Q: The target is a winged helix-turn-helix domain-containing protein from Balneolaceae: MNSSKKKIQIKQVLDELKQEPATSMMLSIRTGILRCNCTRYLNKLEGQGRVTVTKEDKCAVTGYTAKYYSAKPEHFPPETQSNLFGPQRCQV

The starting antibody Fv, its heavy (HC) and light (LC) chains each numbered sequentially, is: VH: QVQLQQSGAELARPGASVKLSCKASGYTSYSNYINWVKQRTGQGLEWIGEININTGVTYYNEKFKGKATLTADKSSSTAYMQLSSLTSEDSAVYFCTRYVYLENSDNGQVHYWGQGTLVTVSA VL: QAVVTQESALTTSPGETVTLTCRSSTGAITKDDDVNWVQEKPDHLFTGLIGGTSYRMPGVPARFSGSLIGDKAALTITGAQTEDEAIYFCALEGIIYAVFGGGTKLTVL

Co-folded model of the target and the binder:
């Protein structure tokens, strides 16, 4: 397993989402990253508060309804964040 | 072979701005990021931020937001850092560094350093 | 933000094995983290030694190795030489940031 390759792929996904919103399939097409990995990276980034879902609409690639993610600050909801207690290493 | 060539030393007055350059030669790839690092005399190293020279996307250390502005010219493989509103605290040697991820290695990450650019801010 | 801590100074002798450590204030350094090690010699000469925690950079002598020991990252010099006298920095790299340690001054007597 190549942890450095995984980190670069997550960064590629984040770079794309800072430029414009996208679905997991759109990210897969644009980056060449397997869609299943894009989904895992989006889940991680969303859990870290680095991306957010802006809408659910037809995906431009598949035609099916999918979540659109964004890393643009203006797309984030108001500062409301709920967490349950638990051990956590916070990285920002 | 990868090399990073930085621009020459700068002498500036407080309140002025300077723009440093870092030309990456050798290979270019989507995974190439140029980072900037500050070293004051007798101090450790501080990460300023990074830029993807292919997309122009930037990330900054919060401490340097408003002080440093990173840009890039993809066609010349050159990254730039502008330092604004200079004070004596900005006198330092500034390095650009390049992380290159090697696809055929388990943890293949190579880390190249430029020669540094001395910035001197004197009243 | 994380604070990365290194020994401020260590002294060793030629031929001895010395281990420099790198610790994060936010928790254990694990295989999911990336730690880089760089050497600074006089005239602000920086040479990358180790990337991705354990990958030795091309051209770096085999006596240098990077690893995880317990909760810390480590740089081990097996058979130190007088030319290894230098300052050694670790950097803990996240997805969109890097934090340097304060550096370890290694003296070889």
């Amino acid at each position: 397993m190549n942890s450095s390759k995984k980190k670069i792929q997550i960064k590629q996904v984040l770079d794309e989402l800072k430029q414009e919103p996208a679905t997991s399939m759109m990210l897969s097409i644009r980056t060449g990253i397997l869609r299943c990995n894009c989904t895992r990276y989006l889940n991680k980034l969303e859990g870290q508060g680095r991306v957010t879902v802006t809408k659910e609409d037809k995906c431009a690639v598949t035609g099916y309804t999918a979540k659109y993610y964004s890393a643009k600050p203006e797309h984030f909801p108001p500062e409301t964040q709920s967490n349950l207690f638990g051990p956590q290493r916070c990285q920002v | 072979q990868v090399q990073l060539q930085q621009s020459g030393a700068e002498l500036a007055r407080p309140g002025a701005s300077v723009k440093l350059s870092c030309k990456a030669s050798g290979y270019t790839s989507y995974s190439n990021y140029i980072n900037w690092v500050k070293q004051r005399t007798g101090q450790g190293l501080e990460w300023i931020g990074e830029i993807n020279i292919n997309t122009g996307v930037t990330y900054y250390n919060e401490k340097f937001k408003g002080k440093a502005t990173l840009t890039a010219d993809k066609s010349s493989s050159t990254a730039y850092m502008q330092l604004s509103s200079l004070t004596s605290e900005d006198s330092a040697v500034y390095f650009c560094t390049r992380y290159v991820y090697l696809e055929n290695s388990d943890n293949g990450q190579v880390h190249y350093w430029g020669q540094g650019t001395l910035v001197t801010v004197s009243a | 933000q994380a604070v990365v801590t290194q020994e401020s100074a260590l002294t060793t002798s030629p031929g001895e094995t010395v281990t420099l450590t790198c610790r994060s204030s936010t928790g254990a350094i694990t295989k999911d983290d990336d730690v880089n090690w760089v050497q600074e010699k006089p005239d602000h000469l920086f040479t990358g030694l180790i990337g991705g925690t354990s990958y030795r950079m091309p051209g770096v002598p085999a006596r240098f190795s990077g690893s995880l020991i317990g909760d810390k990252a480590a740089l081990t010099i097996t058979g130190a030489q007088t030319e290894d006298e230098a300052i050694y920095f670790c950097a803990l790299e996240g997805i969109i940031y890097a934090v340097f340690g304060g550096g370890t001054k290694l003296t070889v007597l």

A: All structures and outcomes here are model predictions, untested by experiment.

Q: Where does HC p.Tyr33Arg/p.Tyr59Phe/p.Asp106Ile stand in predicted binding against the reference, the best design so far?

A: Behind, with no reliable pose. In the reference, HC Tyr33 and Tyr59 hydrogen-bond to target Asp15, and the HC Asp106 backbone to target Asn2. Phenylalanine lacks the hydroxyl, and arginine may repel target Lys11, but no mutation can be singled out.

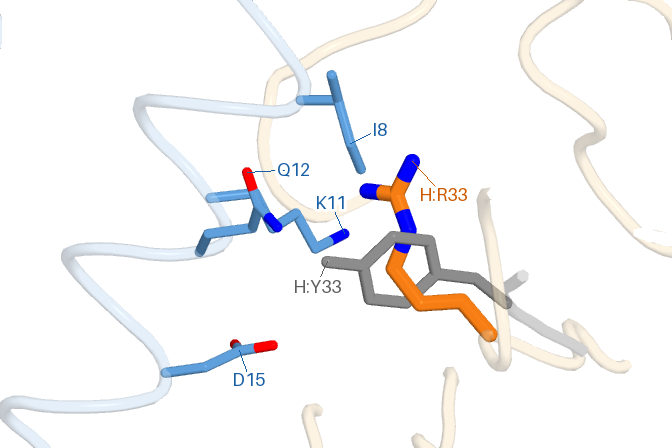
HC p.Tyr33Arg on the reference pose near target Lys11 and Asp15, with the old side chain gray, the new orange and target residues blue. Only one of the repeated predictions is pictured each time, with dashes for its possible hydrogen bonds; the text follows the consensus of the predictions, so the two can differ.

Q: What is the expected effect of HC p.Asn52His?

A: Weaker predicted binding, without a dependable pose. HC Asn52 in CDR-H2 hydrogen-bonds to target Asp15, and the bulkier ring may not reproduce that geometry.

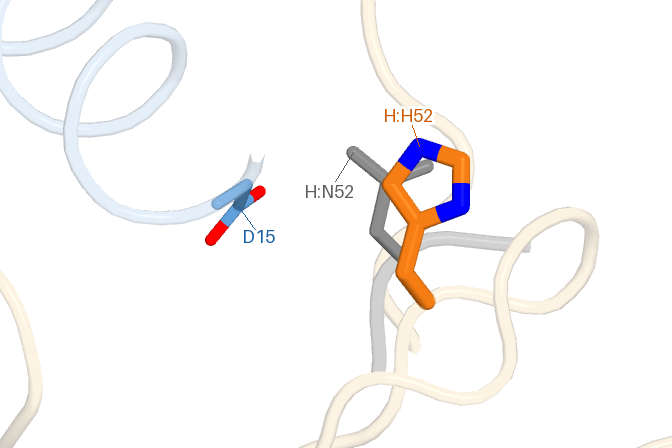
HC p.Asn52His near target Asp15.

Q: Is LC p.Ile95Asn/p.Ile96Glu a predicted gain, loss or neutral change?

A: A loss, and its placement is uncertain. In CDR-L3, Ile95 rests against target Ile10 and Lys11, and Ile96 against target Arg50. Making both polar probably sacrifices useful nonpolar contact.

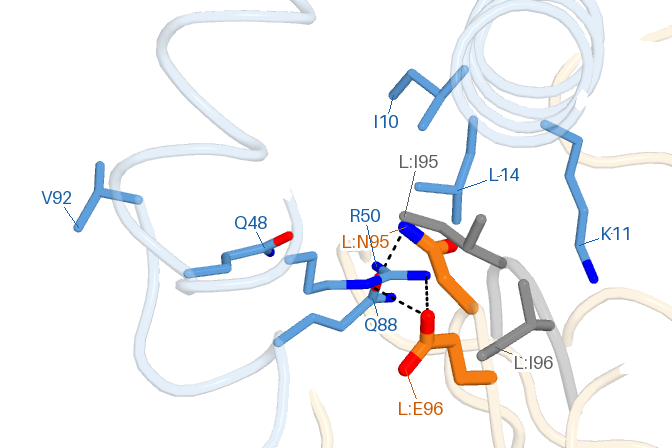
LC p.Ile95Asn/p.Ile96Glu near target Ile10, Lys11 and Arg50.

Q: Is the modelled effect of HC p.Ser105Val on affinity positive, negative or null?

A: Positive, so it becomes the reference. The pose shifts, and this CDR-H3 residue's backbone hydrogen bond moves from target Asn2 to Ser4. HC Tyr101 gains contact with target Lys7, and HC Glu103 with target Asn2 and Lys5. Branched valine may help by reshaping the loop.

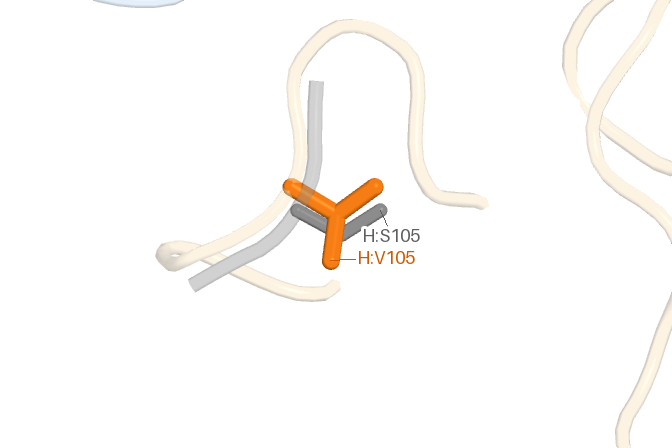
HC p.Ser105Val, with the old binder overlaid on the new pose.

Q: How does HC p.Tyr59Thr compare in predicted binding?

A: Far behind, with no trustworthy pose. HC Tyr59 in CDR-H2 lies against target Lys11, Leu14 and Lys18 while hydrogen-bonding to Asp15. Threonine keeps a hydroxyl but is probably too short for either job.

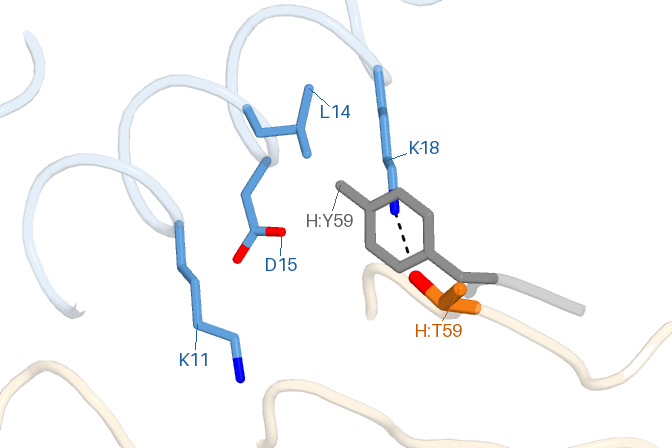
HC p.Tyr59Thr near target Lys11, Leu14, Asp15 and Lys18.

Q: What should HC p.Tyr33Asp do to binding?

A: It is expected to enhance binding, and is carried forward. This CDR-H1 position trades tyrosine's packing and its hydrogen bond to target Asp15 for a salt bridge with target Lys11. That pairing apparently outweighs having two negative charges close together, HC Asp33 and target Asp15.

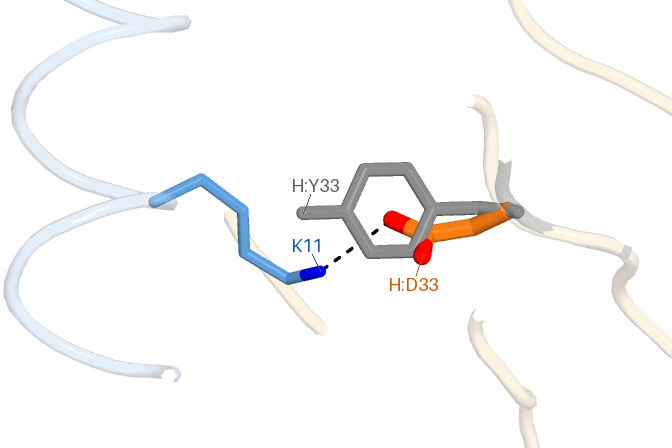
HC p.Tyr33Asp near target Lys11, with the old binder overlaid on the new pose.

Q: Gain, loss or neutral for LC p.Ile96Thr?

A: Predicted neutral, so the reference stays. Isoleucine touches target Lys11, Leu14 and Arg50; threonine keeps Lys11 and hydrogen-bonds to Arg50. HC Tyr59 also loses its packing with target Leu14. The new bond seems to offset the lost packing.

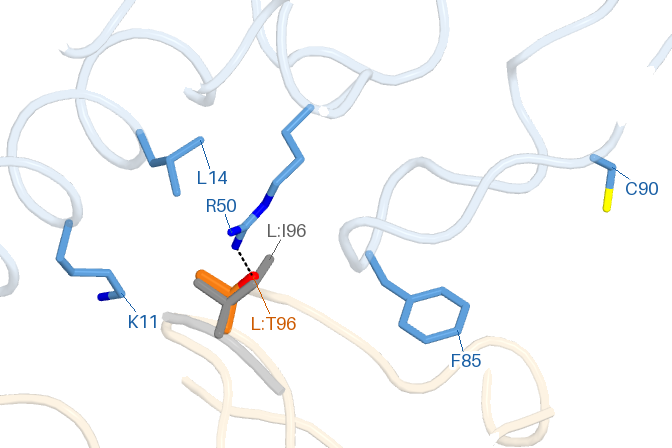
LC p.Ile96Thr near target Lys11, Leu14 and Arg50.

Q: Which way does LC p.Glu93Ile move modelled affinity?

A: Down. Neither side chain at this CDR-L3 position holds a stable target contact, so the effect looks indirect: HC Glu103 loses target Asn2 and Lys5, and LC Asp34 loses its packing against target Lys7.

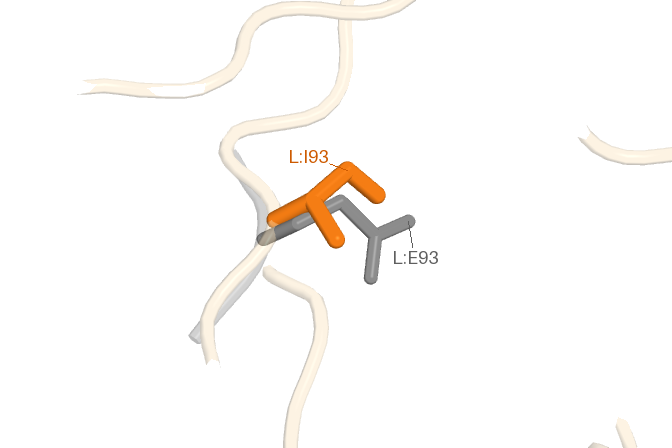
Close-up of LC p.Glu93Ile.

Q: Where does HC p.Tyr59Asp stand against the reference?

A: Far behind in predicted binding, with no reliable pose. Aspartate removes the ring that covers target Leu14 and Lys18, and probably brings a negative charge toward target Asp15, tyrosine's hydrogen-bond partner.

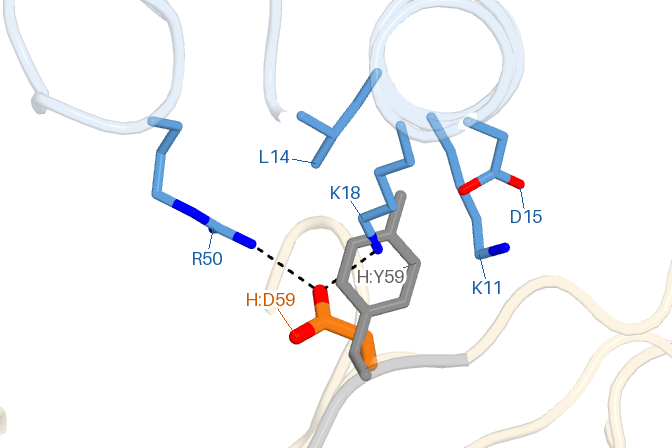
HC p.Tyr59Asp near target Leu14, Asp15 and Lys18.

Q: What is expected of HC p.Asp106Pro with LC p.Glu93Val?

A: Enhanced predicted binding, making this the reference. HC Pro106 keeps aspartate's contact with target Asn2 but gives up a hydrogen bond to the target Ser3 backbone. LC position 93 still has no lasting contact. Proline may stiffen CDR-H3, but the contacts do not explain the gain or show which mutation supplies it.

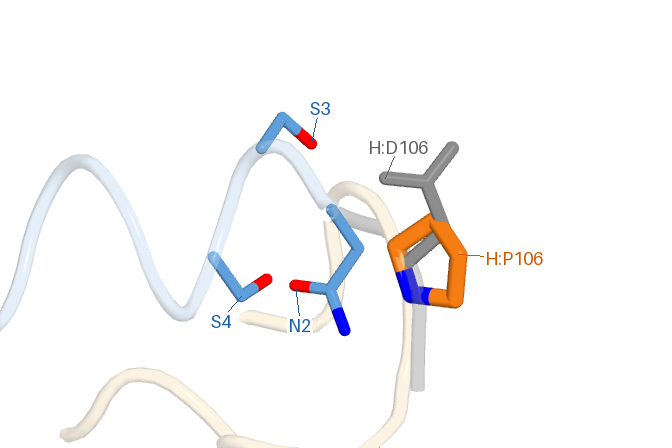
HC p.Asp106Pro near target Asn2, Ser3 and Ser4.

Q: How would you label HC p.Glu103Tyr/p.Gly108Arg with LC p.Tyr97Phe?

A: A large predicted loss. HC Glu103 has a salt bridge to target Lys5 and contacts target Asn2 and Ile8; tyrosine only leans on Lys5. HC Arg108 loses glycine's backbone hydrogen bond to target Ser4, and LC Phe97 merely grazes target Arg50, where tyrosine packs. Any of these could contribute.

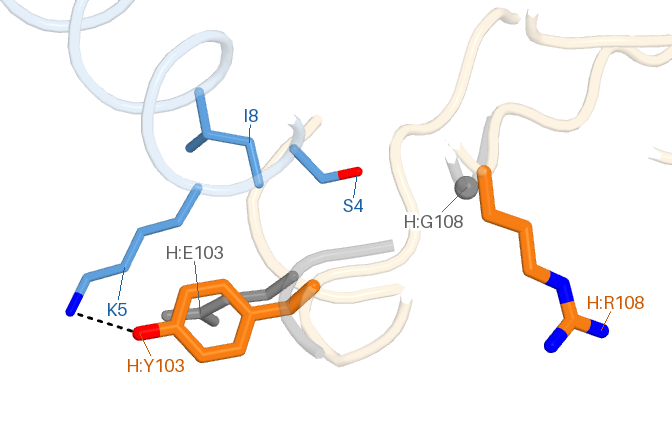
HC p.Glu103Tyr/p.Gly108Arg near target Ser4, Lys5 and Ile8.

Q: Is HC p.Val57Asn/p.Leu102Ala/p.Pro106Phe positive, negative or null for modelled affinity?

A: Strongly negative, and the pose is uncertain. In the reference, HC Val57 sits against target Asp15, Lys18 and Gln19, HC Leu102 brushes target Ser4, and HC Pro106 meets target Asn2. Poorer packing or a looser CDR-H3 could be responsible.

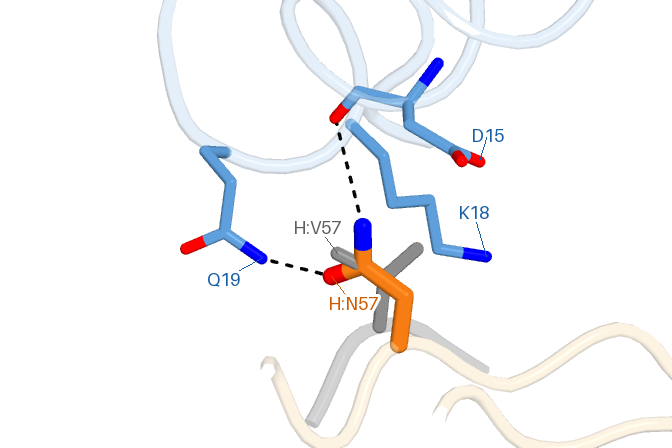
HC p.Val57Asn near target Asp15, Lys18 and Gln19.

Q: Where does HC p.Tyr30Ile/p.Ser31Gln with LC p.Ile96Thr rank in predicted binding?

A: Ahead, and all three are kept. Contact with target Ile8 passes from HC position 30 to the longer Gln31. LC Thr96 again trades packing for a hydrogen bond to target Arg50. HC Tyr59 swaps packing on target Leu14 for a bond to its backbone, HC Leu102 gains a backbone bond to target Ser4, and LC Ile95 reaches target Lys7. Since threonine alone is neutral in an earlier reference, the CDR-H1 pair may matter more.

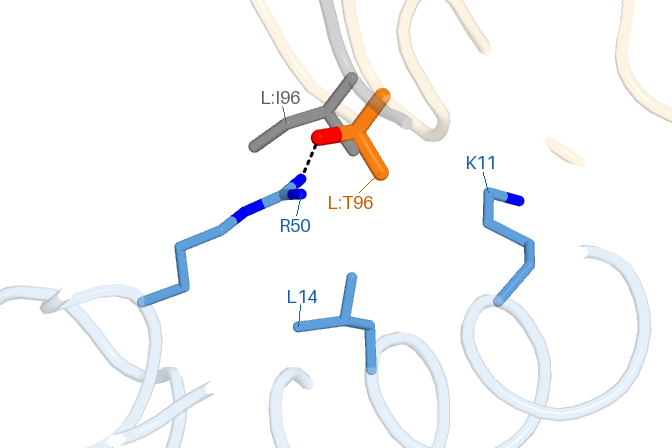
LC p.Ile96Thr near target Lys11, Leu14 and Arg50.

Q: What is the expected effect of HC p.Thr55Ser with LC p.Lys31Thr/p.Ala98Ile?

A: Essentially no change in predicted binding, so the reference stands. HC position 55 only skims target Gln19 either way, and neither LC position engages the target. LC Ile95 loses contact with target Ile10, at no evident net cost.

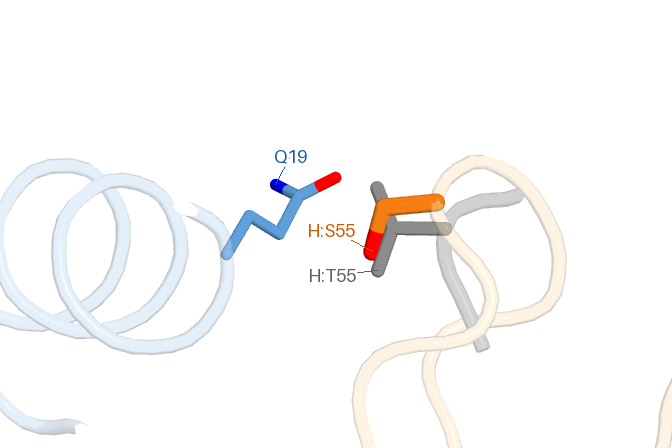
HC p.Thr55Ser near target Gln19.

Q: Is HC p.Ile53Leu/p.Gln109Thr with LC p.Gly94Gln a gain, loss or neutral change?

A: A large predicted loss, although none of these positions steadily touches the target before or after. HC Glu103 comes away from target Lys5 and Ile8, and HC Pro106 from target Asn2. New contacts with target Lys7, Ile8 and Asp15 apparently do not compensate. Altered loop shapes are a plausible cause.

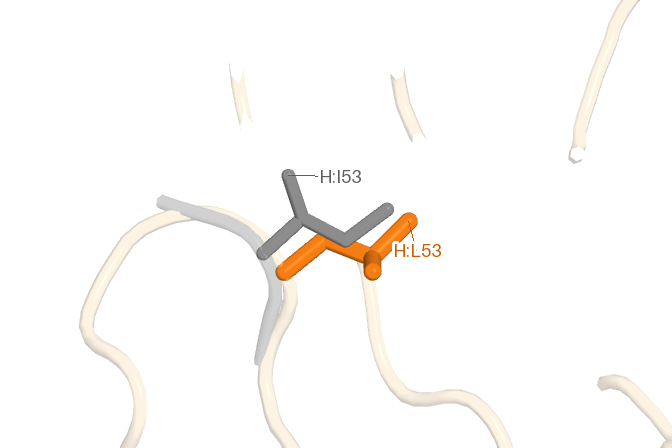
Close-up of HC p.Ile53Leu.

Q: In which direction does HC p.Asp33Tyr/p.Ile53Leu/p.Leu102Val shift modelled affinity?

A: Sharply down. HC Tyr33 regains its hydrogen bond to target Asp15 but forfeits the salt bridge to target Lys11. HC Val102 loses the backbone bond to target Ser4, while HC position 53 stays out of contact. This fits the earlier preference for aspartate, though the other mutations may share responsibility.

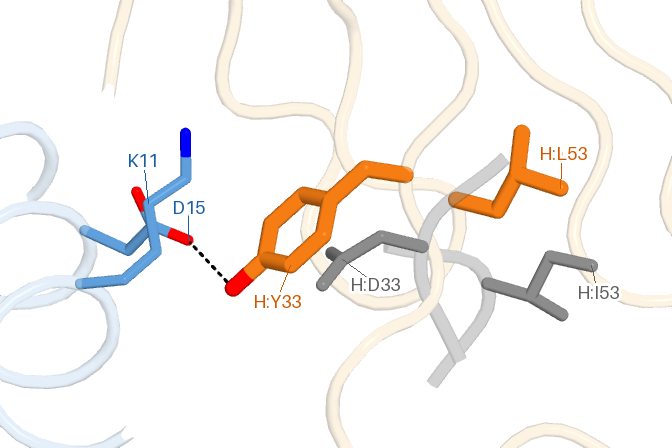
HC p.Asp33Tyr/p.Ile53Leu near target Lys11 and Asp15.

Q: How does HC p.Gln31Val/p.Tyr59Asp/p.Val105Leu compare with the reference?

A: Far behind in predicted binding. HC Asp59 forms a salt bridge with target Lys18 but loses tyrosine's hydrogen bonds to target Leu14 and Asp15. HC Val31 touches target Lys11 instead of Ile8. HC Leu105 keeps its backbone bond to target Ser4, while HC Thr58 and Leu102 lose their backbone bonds to the target. Position 59 is the likeliest cause, since aspartate alone is also very costly there.

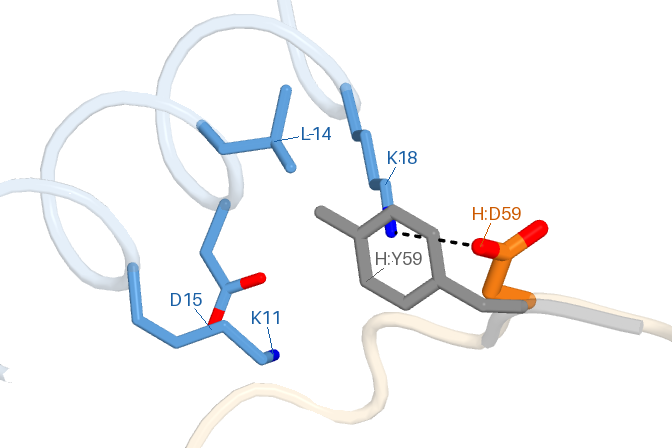
HC p.Tyr59Asp near target Leu14, Asp15 and Lys18.

Q: Which design is best overall?

A: The one carrying HC p.Tyr30Ile/p.Ser31Gln/p.Tyr33Asp/p.Ser105Val/p.Asp106Pro and LC p.Glu93Val/p.Ile96Thr. Its predicted binding is far better than the starting design's, and its interface is confidently modelled. Its sequence is: VH: QVQLQQSGAELARPGASVKLSCKASGYTSIQNDINWVKQRTGQGLEWIGEININTGVTYYNEKFKGKATLTADKSSSTAYMQLSSLTSEDSAVYFCTRYVYLENVPNGQVHYWGQGTLVTVSA VL: QAVVTQESALTTSPGETVTLTCRSSTGAITKDDDVNWVQEKPDHLFTGLIGGTSYRMPGVPARFSGSLIGDKAALTITGAQTEDEAIYFCALVGITYAVFGGGTKLTVL

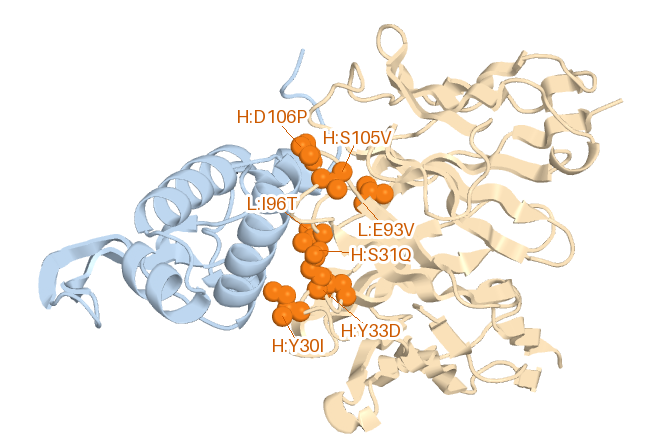
The final complex, with the target pale blue, the binder pale orange and side chains that differ from the start as orange spheres.

Q: What does this target want from a binder?

A: The predictions favor negative charges facing the lysines of its N-terminal helix: HC Asp33 and Glu50 at target Lys11, and LC Asp34 at target Lys7. Further along, they favor tyrosine at HC 59, long enough to lie against target Lys18 and hydrogen-bond to Asp15, with compact HC Val57 alongside and asparagine rather than histidine at HC 52.

The target's Asn2 to Ser4 stretch is held largely by backbone hydrogen bonds, so CDR-H3 shape seems important. Valine is favored at HC 105, and the best design has Glu103, Pro106 and Gly108 in that loop. HC Gln31 and Tyr101 cover target Ile8, nonpolar LC Ile95 covers target Ile10, and LC 96 accepts isoleucine or threonine beside target Arg50.

The predictions argue against shortening HC Tyr59, even for a salt bridge, and against making LC 95 and 96 both strongly polar. They also warn against assuming that loop positions without target contacts are free to change, since mutations there can disturb the residues that carry the interface.